Substitutions in an antibody Fv against an ArsR family transcriptional regulator

The target is an ArsR family transcriptional regulator, its residues written without a prefix: MIVVPDKTMKLKYSIIGAGSRILKELDTPQTVSSLWEKVRHSDEVGTFDKYVLILDFLYALGLIEFKEGLLKKVNKNDKEGQMR

The starting Fv, with heavy (H:) and light (L:) chains each numbered sequentially: VH: EVQLQESGPSLVKPSQTLSLTCSVTGDSIASDVWSWIRKFPGNKLEYMGYILNPHMIYYHPSLKSRISITRDTSKNQYYLQLNSVTTEDTATYYCARFPMDYWGQGTSVTVSS VL: DIVLTQSPATLSVTPGDSVSLSCRASQSVGSYLHWYQQKSHESPRLLIKYADERASGIPSRFSGSGSGTDFTLSINSVETEDFGMYFCQQDYSSPYTFGGGTKLEIK

The two are predicted to dock like this:
Amino acid sequence: MIVVPDKTMKLKYSIIGAGSRILKELDTPQTVSSLWEKVRHSDEVGTFDKYVLILDFLYALGLIEFKEGLLKKVNKNDKEGQMR
Amino acid sequence: EVQLQESGPSLVKPSQTLSLTCSVTGDSIASDVWSWIRKFPGNKLEYMGYILNPHMIYYHPSLKSRISITRDTSKNQYYLQLNSVTTEDTATYYCARFPMDYWGQGTSVTVSS
Amino acid sequence: DIVLTQSPATLSVTPGDSVSLSCRASQSVGSYLHWYQQKSHESPRLLIKYADERASGIPSRFSGSGSGTDFTLSINSVETEDFGMYFCQQDYSSPYTFGGGTKLEIK
């Protein structure tokens, strides 16, 4: 176990839980505003600042993409298995 | 408290590039979504676009070919570039924090020969 | 593009009157409709978000209602500081659009 501050561990677990909630809503592609309205009452997401952080995190992990104002879940079988 | 302030030229010649800066205090531009809006003579408002991060940038489709929104997190600033301007781009330009709870004071830009 | 039509274009009233401002969308925007006030020489100020939620610091005399295509901003007992422009805005669908505005002016 890492003796790193508890805040770092809490943030990681909170982002993972909130990320899963967001990915579930993205079964349908949608705008940043539309997705925010659906998740803003969730305790896992909480604030708009955290919502933005989660989106940035999911994008960096390659789990979502953004095109023409729409957020989409990344499909594992997309483009012959080479996703970036 | 969050504050936004637009800066840039007040007069631009047709075919040139309009470049504006939004300086932000009281919040980190890396942690929020930042917009550009303009108001034409006659009180018509247009949502031009926003930047969430360098990979998540939204542009109004009619502007997509000539607009660029970028940011510099080290200066806590974000920017608007609008290429190939015409007199129809004459407007007051605002920066705002999405979902638009904080707005800059606005900067008037005239496109004229 | 979703067109937001605001009516009336101008509304002349006496302080103390109660008024309703209309915003009609050309397609459903669900509840993703927001209201802003802009006074002369000032920046817009968010009044109502998501059709009916009052923004922080906004007096209780302002209220919003509606969903889908028909939305109303109501002002109970207009005060002298309320005169100015009122705009609706949708962010349901790209491009995000504004209504043409309603001017609230003193009679």

All structures and binding effects described here are computed predictions, not measurements.

Suppose the starting design takes on H:S31I/H:V33Y/H:F98M. Is that an upgrade? No, it is a large predicted downgrade. Originally H:Val33 and H:Phe98 both rest against the target's Phe48, H:Phe98 also meets Ser33, and H:Ser31 grazes Asp49 and Val52. The mutant cannot be placed reliably. It may disturb the hydrophobic fit around Phe48, but no single substitution can be blamed.

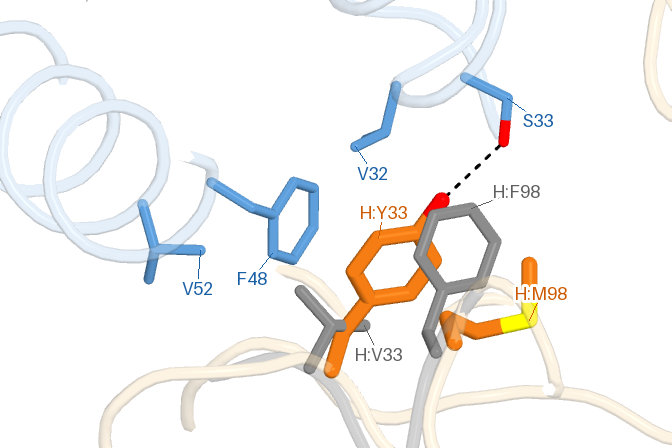
H:V33Y and H:F98M near Val32, Ser33, Phe48 and Val52, with old side chains gray, new ones orange and target residues blue. The close-ups each come from a single predicted structure, whose polar contacts are dashed; the description keeps to bonds found in a majority of the models.

Is H:Y58N/L:D91S/L:Y96H predicted to improve, impair or maintain binding? It likely impairs it severely. In the incumbent, still the starting design, H:Tyr58 lies against Gly69, L:Asp91 hydrogen-bonds to Ser33, and L:Tyr96 brushes Thr31, Val32 and Ser33. All three side chains shrink, but without a dependable model the costliest change is unknown.

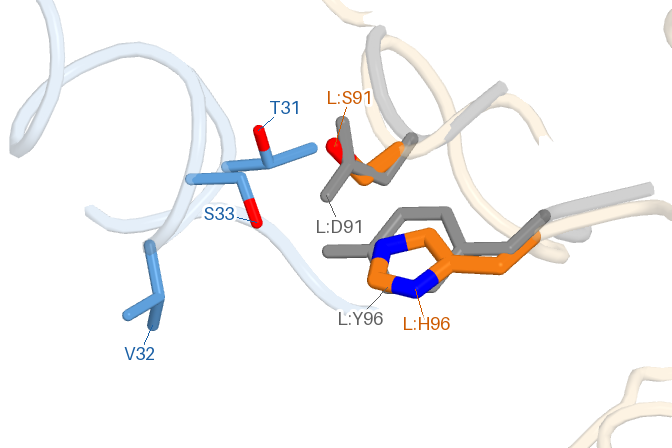
L:D91S and L:Y96H beside the target's Thr31, Val32 and Ser33.

Is H:L52D/L:E53D/L:D91N expected to bind worse than the incumbent? Yes, far worse by prediction. Beforehand, H:Leu52 contacts Val52, L:Glu53 forms a salt bridge with Arg40, and L:Asp91 bonds to Ser33. No convincing complex emerges afterward. A charge facing valine, a shorter reach toward arginine and a neutralized hydrogen-bond acceptor are all plausible costs.

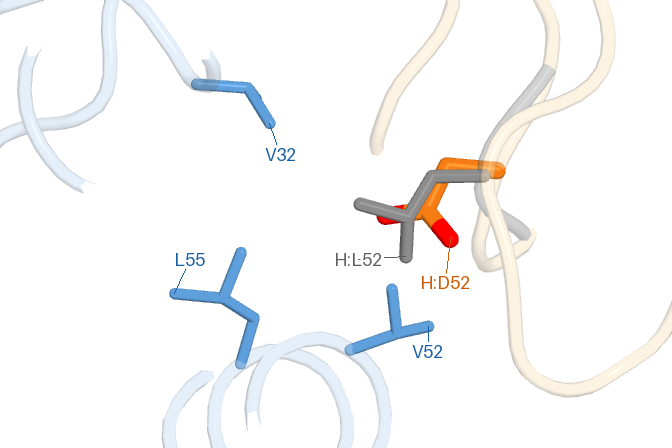
H:L52D, overlaid on the earlier design's pose, with the target's Val32, Val52 and Leu55.

Would H:L52Y alone be expected to raise or lower binding? Most likely lower it, and sharply. Leucine meets the target's Val52, whereas the tyrosine mutant has no trustworthy placement. This nonpolar spot may lack room for a large ring with a polar tip.

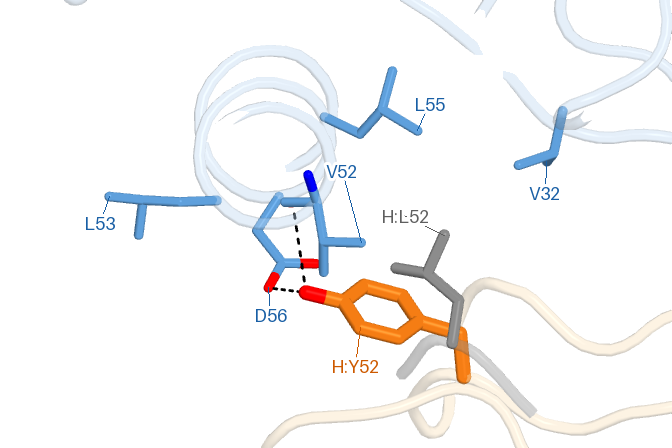
H:L52Y among the target's Val32, Val52, Leu53, Leu55 and Asp56.

Would swapping in L:Y92S be an upgrade? Yes, a predicted upgrade, and this mutant becomes the incumbent. Tyrosine and serine alike only skim Thr31, so local contacts do not explain the gain. Elsewhere, H:Met56 picks up Leu55 and L:Tyr50 gains a hydrogen bond to Ser33, suggesting that the interface settles a little differently.

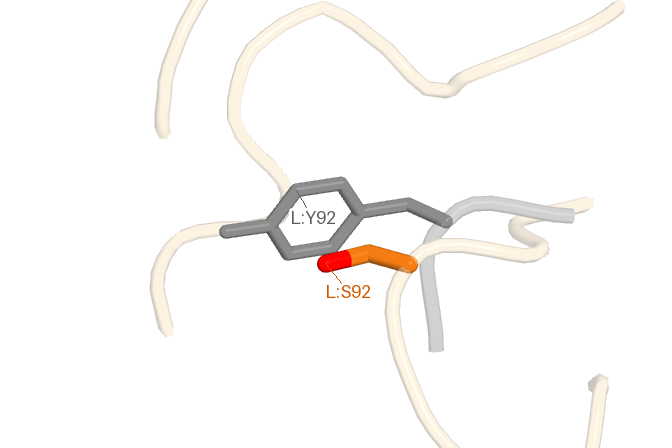
L:Y92S, with no target residue near enough to be drawn.

Is L:D91L expected to improve, impair or maintain binding? The prediction is that it impairs it. The incumbent's L:Asp91 sits against Ser33, hydrogen-bonds to it, and makes a backbone hydrogen bond with Thr31. The mutant's position is uncertain, but a leucine side chain cannot accept a bond from serine, which may explain the loss.

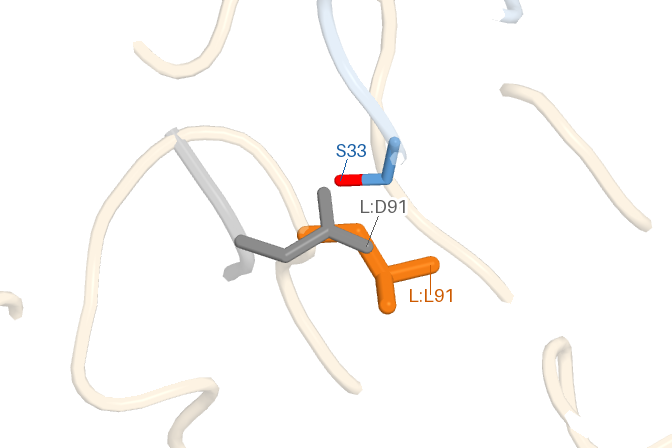
L:D91L next to the target's Ser33.

Is L:D91Y predicted to bind less well than the incumbent? Yes, it is expected to. Tyrosine still touches Ser33 but loses both of aspartate's hydrogen bonds. L:Tyr50 also trades its bond with Ser33 for one with Trp36, and L:Lys49 is no longer close to the like-charged Arg40. Neither the new bond nor that relief appears to compensate.

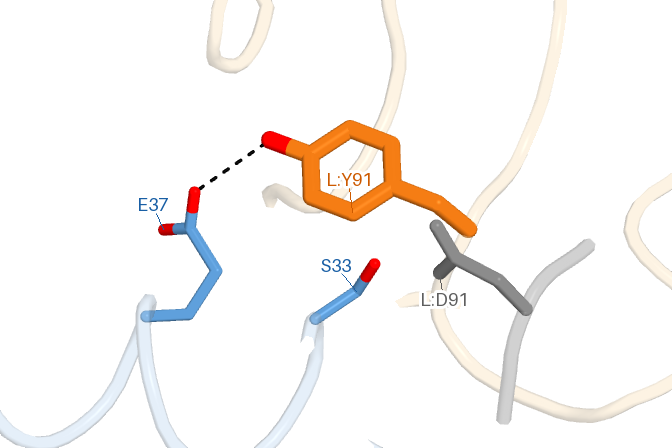
L:D91Y with the target's Ser33 and Glu37.

Relative to the incumbent, is H:S31K/H:M56F/L:D91L expected to raise or lower binding? Lower it greatly, the prediction says. Before the change, H:Ser31 contacts Asp49, and H:Met56 nestles among Leu55, Tyr59, Ile64, Phe66 and Leu71. The new contacts cannot be established. L:D91L is already unfavorable alone, and rigid phenylalanine may fit that hydrophobic patch less well than flexible methionine.

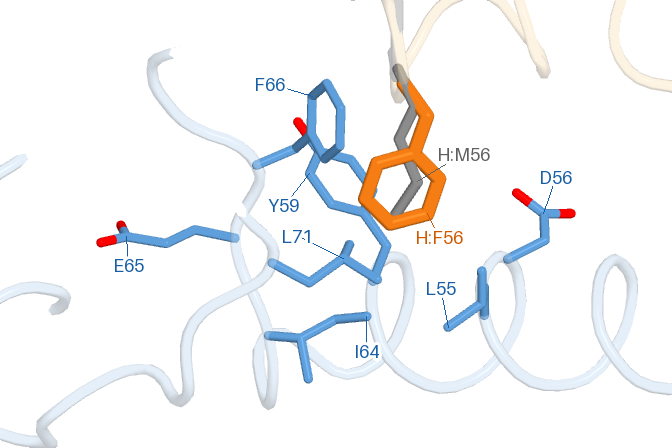
H:M56F amid the target's Leu55, Tyr59, Ile64, Phe66 and Leu71.

Suppose H:Y58F goes in. Is that an upgrade? No, it is a modelled downgrade. Both rings lie against Glu68 and Gly69, and the only loss elsewhere is a presumably unhelpful approach of H:Asp32 to Asp49. The hydroxyl seems to matter, though the contacts do not show why.

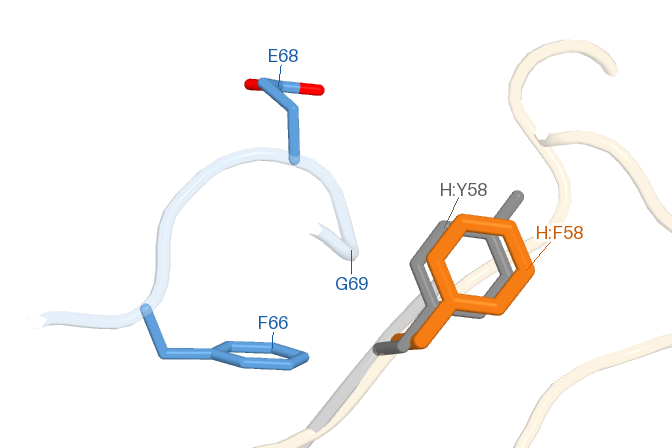
H:Y58F beside the target's Phe66, Glu68 and Gly69.

Is H:Y58Q predicted to strengthen, weaken or preserve binding? It likely weakens it. Glutamine stays against Gly69 and adds a hydrogen bond to its backbone, but contact with Glu68 disappears, as does the bond from L:Tyr50 to Ser33. Together with the phenylalanine result, this suggests that neither a ring nor a polar group alone replaces tyrosine.

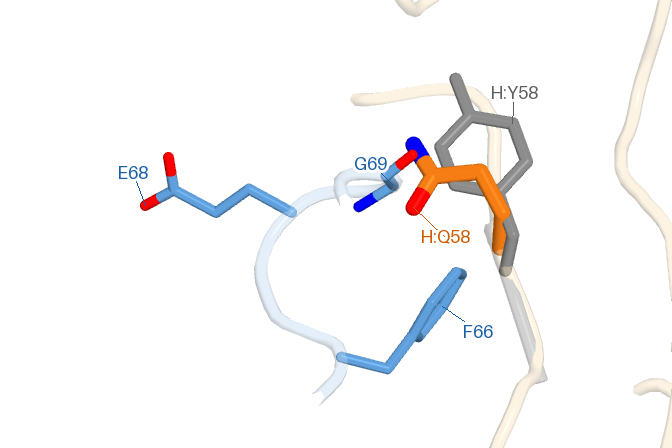
H:Y58Q beside the target's Phe66, Glu68 and Gly69.

Should H:S31Y/H:L52E/H:M56F fall behind the incumbent? Yes, far behind in predicted binding. The original residues contact Asp49, the Val32 and Val52 pair, and the patch around Phe66, respectively. The mutant yields no reliable complex. Glutamate facing two valines is a reasonable suspect, although its effect is not isolated.

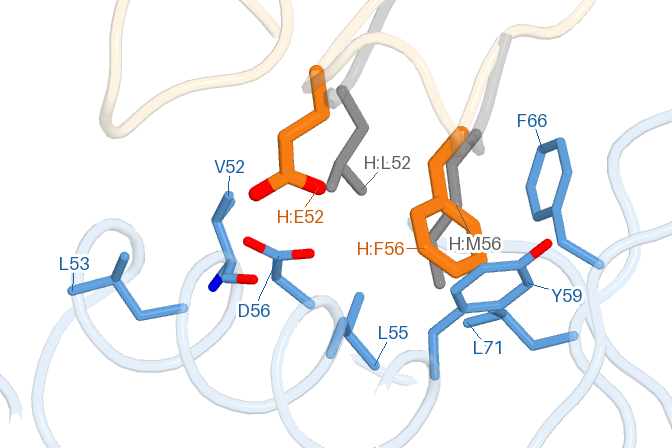
H:M56F and H:L52E, overlaid on the earlier design's pose, near the target's Val52, Leu55, Asp56, Tyr59 and Phe66.

Would H:V33T be expected to raise or lower binding? Lower it, most likely by a wide margin. Valine rests on Phe48, while the threonine mutant cannot be positioned with confidence. Since the two side chains are similar in shape, the likely problem is a hydroxyl where the target's ring favors a methyl group.

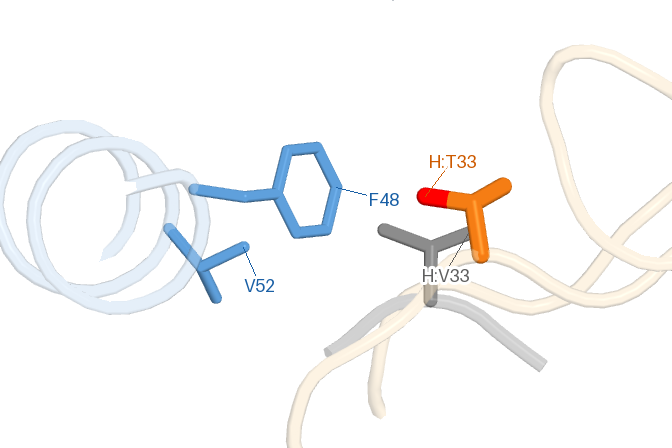
H:V33T near the target's Phe48 and Val52.

If L:D91V is swapped in, is that an upgrade? No, it is a steep computed downgrade. Aspartate's bonds with Thr31 and Ser33 give way to an uncertain arrangement. Like leucine, valine offers no side-chain partner for the serine hydroxyl, which probably contributes.

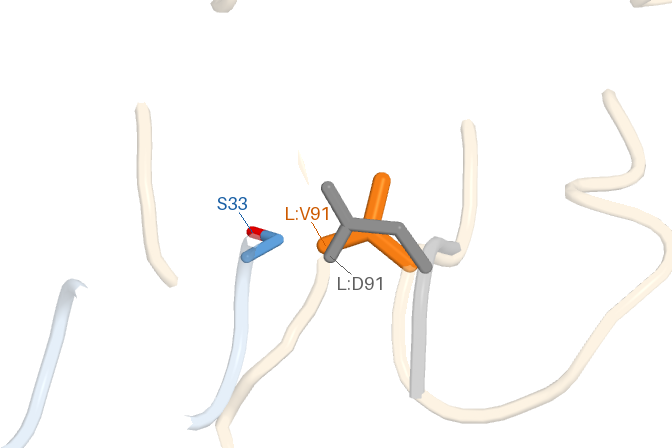
L:D91V, overlaid on the earlier design's pose, with the target's Ser33.

Is H:D32N predicted to improve, impair or maintain binding? It likely improves it greatly, and this mutant becomes the incumbent. H:Asp32 sits near the target's Asp49, bringing two negative charges together. Asparagine is about the same size but neutral, and it settles against Phe48. Removing the repulsion plausibly allows that closer fit.

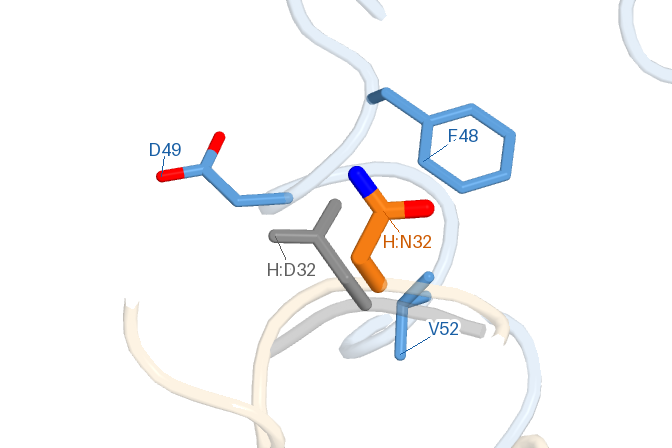
H:D32N with the target's Phe48, Asp49 and Val52.

On this new background, is L:D91L expected to bind worse than the incumbent? Yes, it is predicted to be far worse. Here the contacts can be read: leucine still touches Ser33, but the hydrogen bonds with Ser33 and Thr31 vanish. L:Tyr50 also loses a bond to the Ser33 backbone, and H:Phe98 leaves Trp36. Aspartate thus seems to support its neighbors' contacts too.

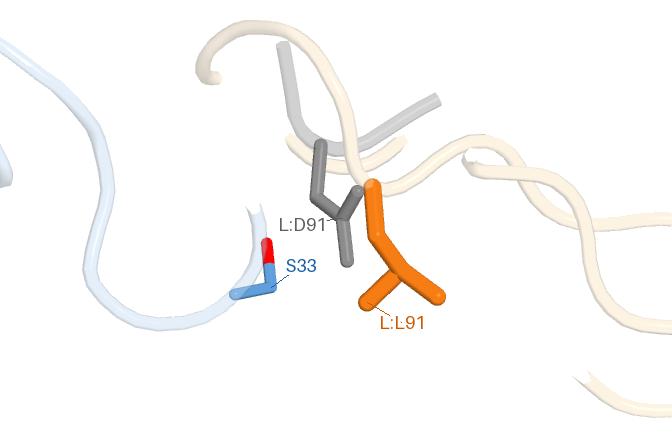
L:D91L beside the target's Ser33.

Would L:S31K/L:Y32N/L:S92Y be expected to raise or lower binding? Raise it, most likely, and the mutant takes over as incumbent. L:Ser31 has no steady contact, whereas lysine just reaches the oppositely charged Glu37. L:Asn32 keeps tyrosine's contact with Ser34, gives up Glu37 and adds a hydrogen bond to Ser33. The restored L:Tyr92 grazes Ser34 as well as Thr31, and H:Tyr50 loses contact with Val32. The new bond and charge may both help, but their shares cannot be separated.

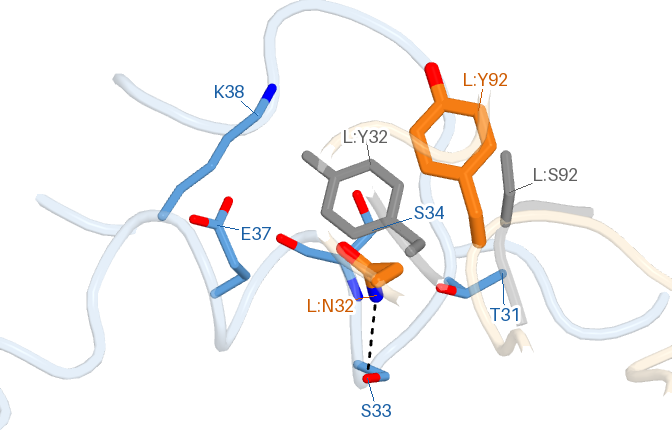
L:Y32N and L:S92Y near the target's Thr31, Ser33, Ser34, Glu37 and Lys38.

The best design overall carries H:D32N/L:S31K/L:Y32N, with L:Tyr92 back in place, and is predicted to bind far better than the start: VH: EVQLQESGPSLVKPSQTLSLTCSVTGDSIASNVWSWIRKFPGNKLEYMGYILNPHMIYYHPSLKSRISITRDTSKNQYYLQLNSVTTEDTATYYCARFPMDYWGQGTSVTVSS VL: DIVLTQSPATLSVTPGDSVSLSCRASQSVGKNLHWYQQKSHESPRLLIKYADERASGIPSRFSGSGSGTDFTLSINSVETEDFGMYFCQQDYSSPYTFGGGTKLEIK

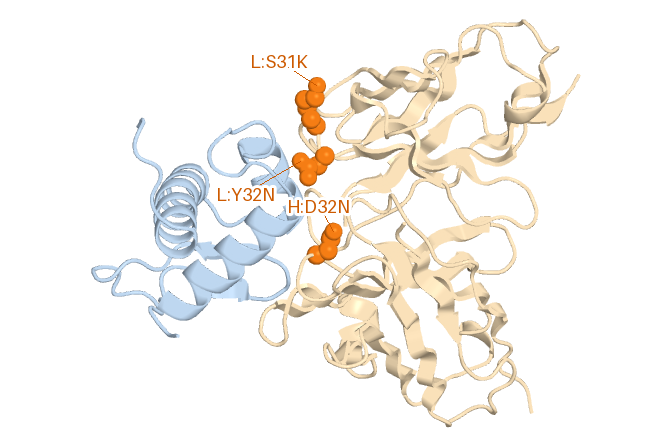
The whole final complex, with the target pale blue, the binder pale orange and side chains that differ from the start as orange spheres.

The predictions favor keeping the heavy chain's nonpolar contacts: H:Val33 and H:Phe98 on Phe48, H:Leu52 on Val32 and Val52, and H:Met56 among Leu55, Tyr59, Phe66 and Leu71. Around these, they prefer neutral H:Asn32 by Phe48 and H:Tyr58 against Gly69. The hydrogen bond from H:Asn53 to Asp56 and the salt bridges from H:Lys64 to Glu68 and L:Glu53 to Arg40 persist, though none is tested alone.

From the light chain, the predictions favor hydrogen-bonding partners around the target's Ser33, with the clearest evidence for L:Asp91, joined by L:Tyr50 and L:Asn32. They disfavor hydrophobic or aromatic replacements for L:Asp91, an acid at H:32, a hydroxyl at H:33, and a bulky ring or probably an acid at H:52.